# Minibinder variants against a Neisseriaceae pyrophosphokinase

An arginine projects from a target helix whose exposed face is otherwise rich in small alanines. That helix, the loop and strand that follow it, and the C-terminal tail form the site considered here on 2-amino-4-hydroxy-6-hydroxymethyldihydropteridine pyrophosphokinase, a folate biosynthesis enzyme, from Neisseriaceae.

Target sequence: MNPVYIALGSNLAQPVRQLQSALAALAAHPSVQVAACSSFYRTAPVGYDEQPDFINAVALLQTDLPPPELLRVLQAAEEAAGRVRSFRNAPRTLDLDIIDYGGQVWDTPDLQLPHPRAAERGFVMVPLAEIAPQHRLPSQQQTAAELAAALAGQRVVKLDATLFR

Starting binder sequence: MEGLSNKEILGVLRTKIKENYAKFLKLAEKEPDNDKGLDAILAIIDVYQKDYEKYMREYEAEKQ

A model of the two together, with the target as the first chain:
């Protein structure tokens, strides 16, 4: 079983329930175990100030699925949580992304691991630091806790509503 | 012997967790506003997840 960190984000109606439903869909897959989930966090959307805030979380999975197959499972979970269409100029969807698949490095047109922008995003690094403060992404010298602290200028607010509080 | 090994216990816990996530999905589809019911299922999952972590640590310790 490989440890895999994924990022979850939603700005749909009832986004916390959307993320909980997405986690449940992943856990229902016979080859995927949800081993941990961070609290939920509220963040402002970048570049579209009139958009709803996002709710974000990070989860730890354990799986034997290869990275491309896991990506397809994540995409199916996004679709199962509803056919949410992004409206013009903004993502308003459920997003599930692989952050780090067991430290593997992938660089294909369809899959880049570790996620190339995760370390720059407070909405990824703050929840990751909650569940894995000492973890280092393969391309990073700093721990998740150190990266999250460096990103404190990005508005990321922890919520009370969560399974794992 | 008739006792369960840590590996067998982890398998049972994994099954219980998956069954309860499936229950969550069904309830959320039928009764999306039933917060009490949905939260009750998540609380059950949390108990099994804590046990899973405990037995996972014991299983890893046995392999050393």
């Amino acid at each position: 079983m490989n440890p895999v960190y994924i990022a979850l984000g939603s700005n749909l109606a009832q986004p916390v329930r959307q993320l909980q439903s997405a986690l449940a869909a992943l856990a229902a897959h016979p080859s995927v175990q949800v081993a941990a989930c961070s609290s939920f966090y509220r963040t402002a959307p970048v570049g579209y100030d009139e958009q709803p805030d996002f709710i974000n979380a990070v989860a730890l999975l354990q799986t034997d699925l290869p990275p491309p197959e896991l990506l397809r499972v994540l995409q199916a979970a996004e679709e199962a949580a509803g056919r949410v269409r992004s409206f013009r100029n903004a993502p308003r969807t459920l997003d599930l992304d692989i952050i780090d698949y067991g430290g593997q490095v992938w660089d294909t047109p369809d899959l880049q691991l570790p996620h190339p922008r995760a370390a720059e995003r407070g909405f990824v690094m703050v929840p990751l630091a909650e569940i894995a403060p000492q973890h280092r992404l393969p391309s990073q010298q700093q721990t998740a806790a150190e990266l999250a602290a460096a990103l404190a200028g990005q508005r990321v607010v922890k919520l009370d509503a969560t399974l794992f509080r | 012997m008739e006792g369960l090994s840590n590996k067998e216990i982890l398998g049972v816990l994994r099954t219980k967790i998956k069954e309860n996530y499936a229950k969550f999905l069904k309830l959320a589809e039928k009764e999306p506003d039933n917060d009490k019911g949905l939260d009750a299922i998540l609380a059950i999952i949390d108990v099994y997840q804590k046990d899973y972590e405990k037995y996972m640590r014991e299983y890893e310790a046995e392999k050393q």

The binder has 64 residues and meets the target with two helices. All structures and binding outcomes here are computer predictions rather than measurements. Each mutant is built on the best design so far, called the template, and compared with it.

1. E29K leaves predicted affinity essentially unchanged. Position 29, on binder helix 1, makes no lasting contact with the target as either glutamate or lysine, which probably explains why the charge reversal matters so little. The starting design remains the template.

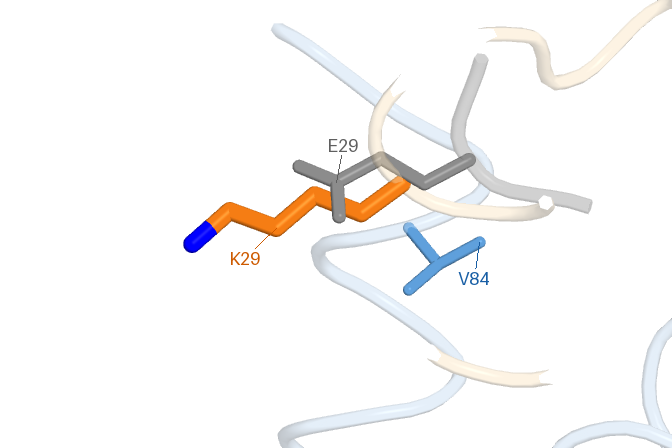
E29K near target Val84, with the old side chain in gray, the new one in orange and the target residue in blue. Only one of the repeated predictions is pictured each time, with dashes for its possible hydrogen bonds; the text follows the consensus of the predictions, so the two can differ.

2. Y21N with L38A is computed to be about neutral. On binder helix 1, Tyr21 rests against target Ala24 and Ala27, and asparagine meets both plus Ala28. On helix 2, Leu38 lies against target Arg17, which alanine only grazes. Neither large side chain seems essential, although opposing effects could cancel. Neither mutation is kept.

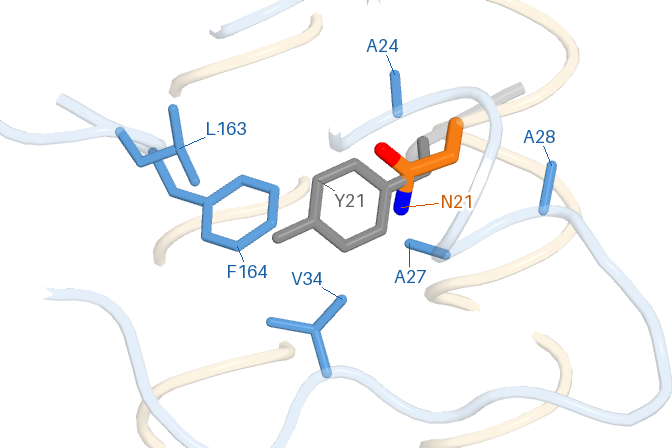
Y21N with target Ala24, Ala27, Ala28 and Phe164.

3. K18W with Y21I is strongly disfavored by the calculation. Binder Lys18 hydrogen bonds to the backbone of target Ala27, His29 and Val32, where the helix runs into a loop. A lysine amine can serve several carbonyls at once, which tryptophan cannot. That loss is a plausible cause, but the mutant has no reliable modelled placement, and isoleucine in place of binder Tyr21 may contribute.

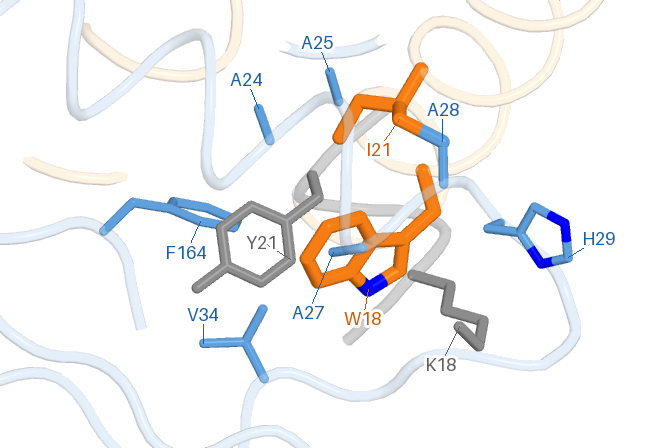
K18W and Y21I with target Ala24, Ala27, Ala28 and His29.

4. With L38E, predicted affinity decreases. Binder Leu38 lies against target Arg17, and the mutant's position is too uncertain to assign contacts. Glutamate might seem a natural partner for arginine, but binder Asp35 and Asp39 already form salt bridges with it. Since alanine is tolerated here in mutant 2, crowding of negative charge is a likelier explanation than loss of the leucine.

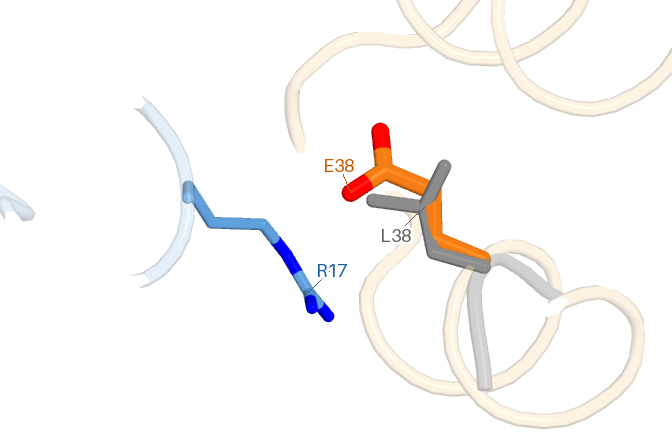
L38E beside target Arg17.

5. F24H with P32Y is computed to be highly unfavorable. Binder Phe24 covers target Gln20, Ser21 and Ala24, whereas Pro32, in the binder's loop, has no persistent partner. The mutant cannot be placed with confidence. A smaller, more polar ring may cover the target helix poorly, and removing proline may loosen the loop, but the two effects cannot be separated.

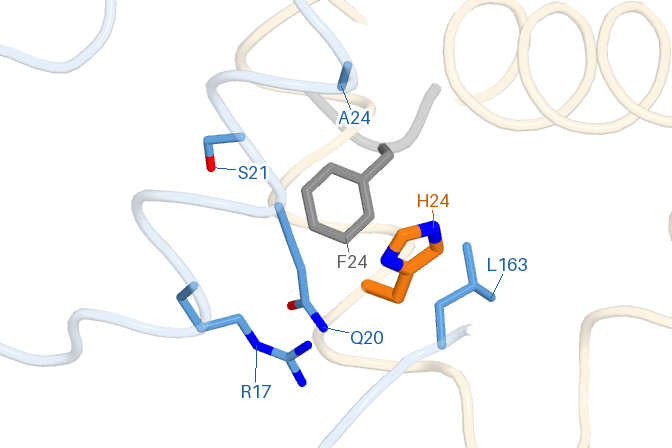
F24H overlaid on the template's pose, with target Gln20, Ser21 and Ala24.

6. Predicted affinity increases with A28E. Ala28 on binder helix 1 makes no consistent contact, while the longer glutamate hydrogen bonds to target Ser21, touches Val84 and forms a salt bridge with Arg85. Reaching these partners appears to outweigh a lost contact between binder Phe24 and target Ser21. This mutant becomes the template.

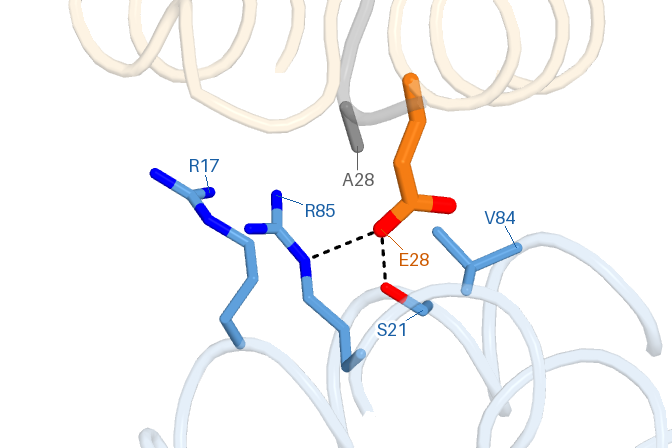
A28E with target Arg17, Ser21, Val84 and Arg85.

7. Y21A with I45L is strongly favored by the calculation. Binder Ala21 keeps the tyrosine's contacts with target Ala24 and Ala27 and adds Ala28, suggesting that a small side chain lets the helices nest closely. On binder helix 2, Leu45 meets target Phe164 as isoleucine does. Elsewhere, binder Glu28 and Asp46 gain packing against target Arg85 and Arg165, respectively, while binder Gln49 loses a hydrogen bond to the backbone of target Ala35. Neither mutation is tested alone, and both enter the template.

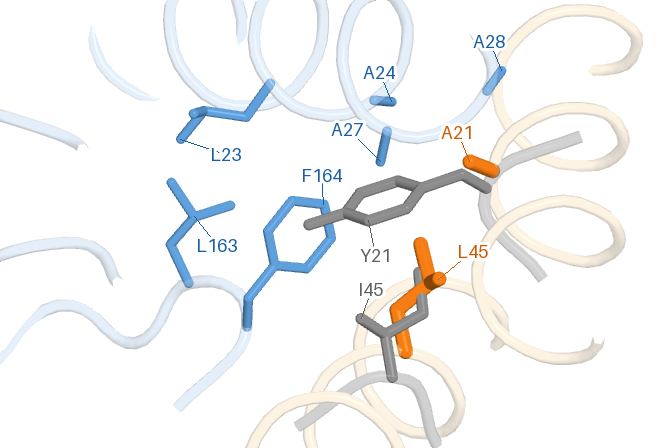
Y21A and I45L with target Ala24, Ala27, Ala28 and Phe164.

8. R14S makes no appreciable difference to predicted affinity. Arg14 on binder helix 1 leans against target Gln33, and serine hydrogen bonds to the same residue. One modest interaction seems to replace another, and the template keeps arginine.

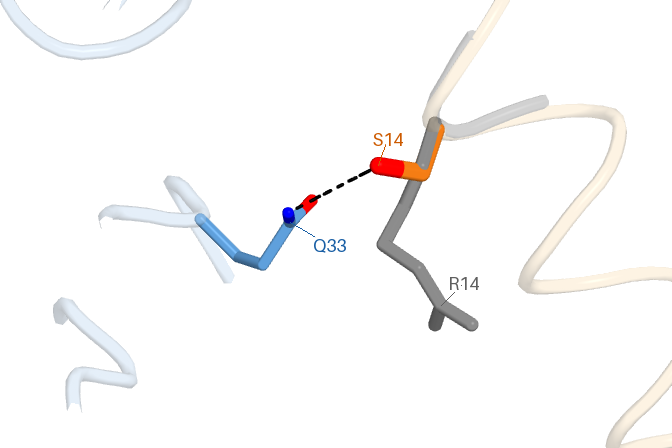
R14S beside target Gln33.

9. With F24S and D46M, predicted affinity decreases sharply. Binder Phe24 covers target Ser21 and Ala24 in this template, but serine scarcely reaches Ala24. Binder Asp46 contacts target Phe164 and Arg165, while methionine retains only Phe164. Binder Glu28 also loses target Val84, and the backbone of binder Pro32 loses a hydrogen bond to target Arg85, although binder Tyr52 gains packing against target Gln33. Removing either the aromatic cover or the negative charge near the target's last arginine could be responsible.

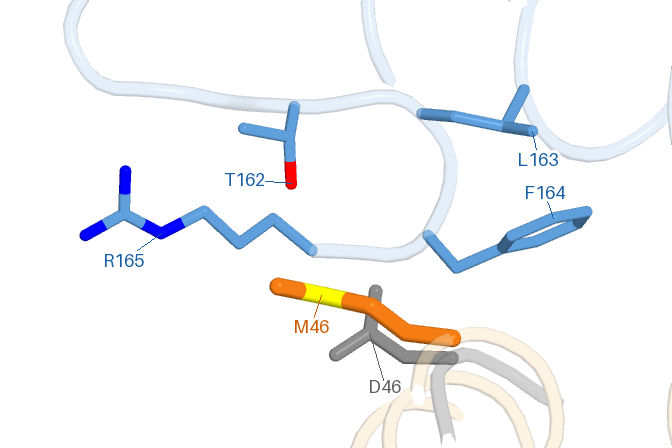
D46M with target Thr162, Leu163, Phe164 and Arg165.

10. T15K with R57K is neutral in the calculation. These positions, on binder helices 1 and 2 respectively, have no stable target contact before or after mutation, consistent with the lack of effect. The template is unchanged.

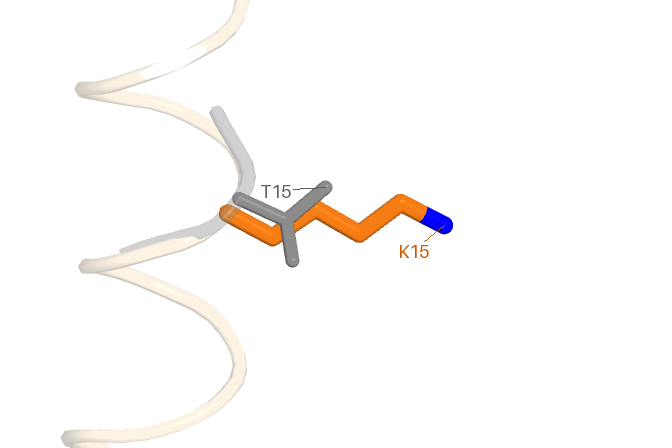
T15K, with no target residue close enough to be drawn.

11. E29I with Q49Y is computed to be very unfavorable. Gln49 on binder helix 2 hydrogen bonds to the backbone of target Val34 and lies against Phe164. No dependable pose emerges for the mutant. Binder position 29 lacks a regular partner and tolerates lysine, so suspicion falls on the tyrosine, whose rigid ring may be unable to copy the amide's approach to the target strand.

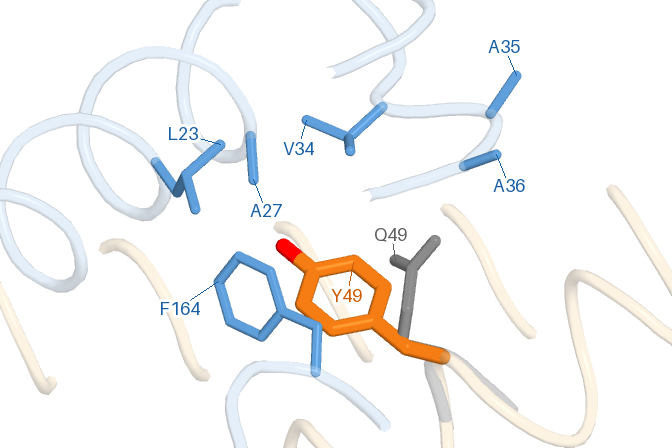
Q49Y overlaid on the template's pose, with target Val34, Ala35 and Phe164.

12. K18Y with Q49R brings a large decrease in predicted affinity. Both original side chains hydrogen bond to target backbone, binder Lys18 at Ala27, His29 and Val32, and binder Gln49 at Val34. The mutant's binding geometry is unresolved. Tyrosine and arginine can also donate hydrogen bonds, so length and shape probably matter at one or both positions.

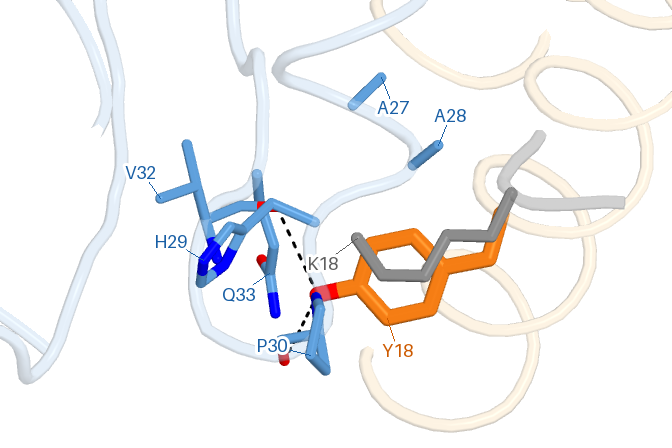
K18Y with target Ala27, His29, Pro30 and Val32.

13. Y52N with E53Y is heavily disfavored by the calculation. On binder helix 2, Tyr52 only brushes target Gln33, Val34 and Ala35, while Glu53 rests against target Ala36. These light contacts do not explain so large an effect, and the mutant yields no trustworthy pose to inspect.

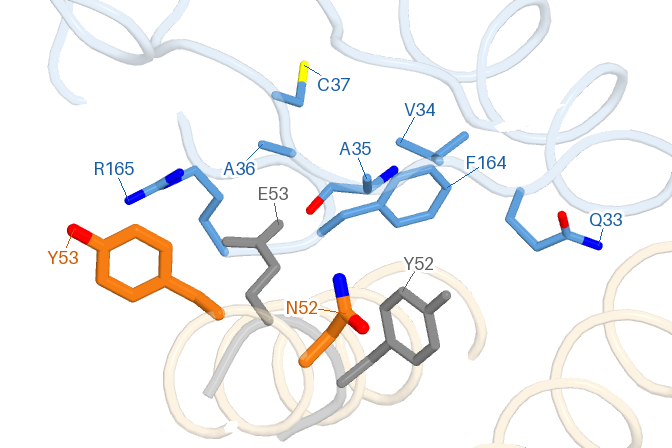
Y52N and E53Y overlaid on the template's pose, with target Gln33, Val34, Ala35 and Ala36.

14. For K18Y with D35T, predicted affinity decreases steeply. The pair removes the lysine that bonds to the backbone of target Ala27, His29 and Val32, along with an aspartate that pairs with target Arg17. The mutant cannot be positioned reliably. Every mutant with an aromatic residue at binder position 18 fares badly, which suggests a need for lysine, though each carries a second mutation.

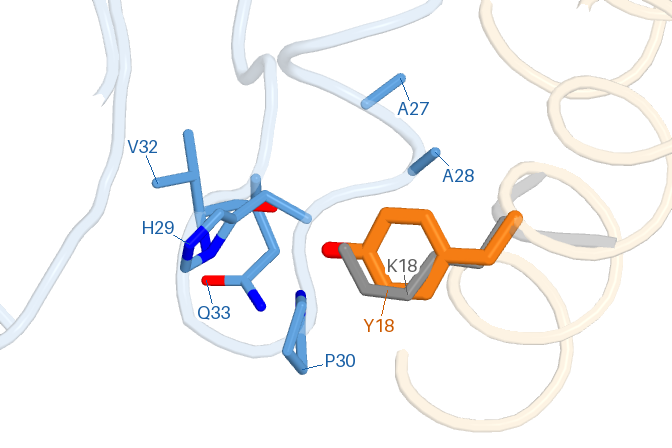
K18Y overlaid on the template's pose, with target Ala27, His29 and Val32.

15. R14K with E53Q is computed to have little effect. Binder Lys14 lies against target Gln33 as arginine does, and binder Gln53 trades packing against target Ala36 for a hydrogen bond to the Ala35 backbone. Binder Gln49 also bonds to that backbone and binder Leu42 gains target Leu163, but binder Asp46 loses its packing against target Arg165. The changes appear to balance, and neither mutation is kept.

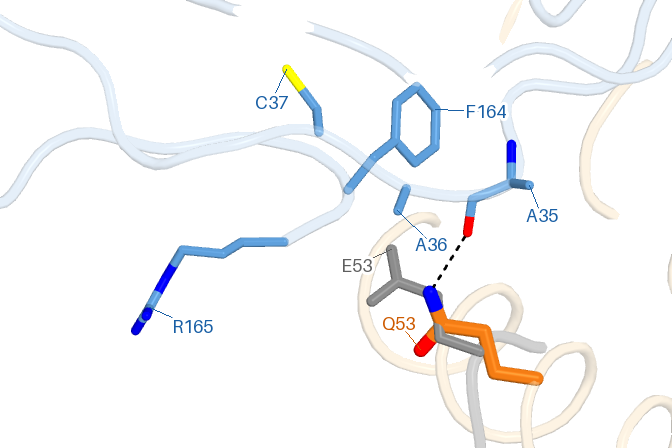
E53Q with target Ala35, Ala36, Phe164 and Arg165.

16. I9K with E53I is computed to be favorable. Position 9 on binder helix 1 has no sustained target contact in either form. Binder Ile53 keeps the contact with target Ala36 and adds Ala35 and Leu163, a nonpolar patch suited to a branched hydrocarbon. Binder Lys18 gains packing against target Ala27, Ala28 and His29, while binder Glu28 and Pro32 lose their interactions with target Arg85, including the salt bridge. The contacts point toward Ile53, but no mutant isolates it. Both mutations are carried forward.

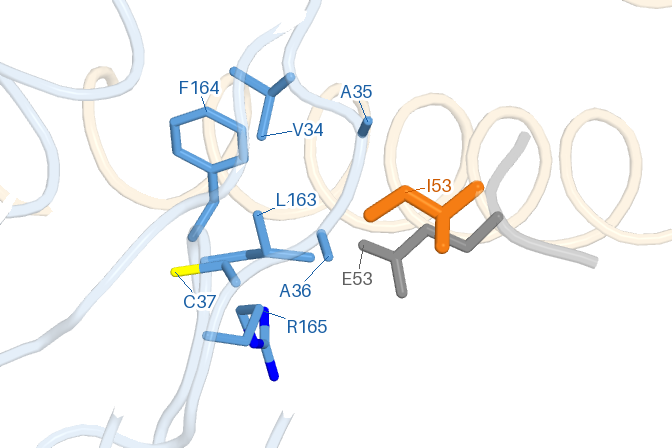
E53I with target Ala35, Ala36 and Leu163.

The best design is mutant 16, which combines I9K, Y21A, A28E, I45L and E53I. Its predicted affinity is far higher than that of the starting design, and its interface is modelled with confidence.

Final binder sequence: MEGLSNKEKLGVLRTKIKENAAKFLKLEEKEPDNDKGLDAILAILDVYQKDYIKYMREYEAEKQ

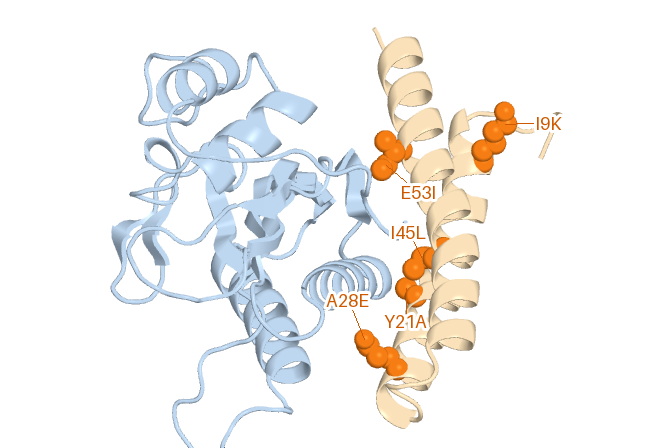
The whole final complex, with the target in pale blue, the binder in pale orange and side chains that differ from the start as orange spheres.

On binder helix 1, the predictions favor lysine at position 18 to bond with the backbone at the end of the target helix, and phenylalanine at 24 to cover that helix's face. Alanine at 21 sits against the target's alanines and is favored together with leucine at 45. Glutamate is preferred to alanine at 28, where it bonds to target Ser21 even when the salt bridge to Arg85 is absent.

On binder helix 2, the favored arrangement has aspartates at 35 and 39 paired with target Arg17, and glutamine at 49 bonded to the backbone of target Val34. Binder Leu42 and Leu45 lie against target Phe164, and binder Asp46 bonds to the backbone of the target's tail. Isoleucine at binder position 53 spans target Ala35, Ala36 and Leu163.

The calculation disfavors a further acid at binder position 38. On the less direct evidence of paired mutations, it also argues against aromatic residues at 18, smaller polar residues at 24, tyrosine or arginine at 49, and the combination of Y52N and E53Y. Binder positions 14, 15, 29 and 57 appear more forgiving, accepting other polar side chains with little change in predicted affinity.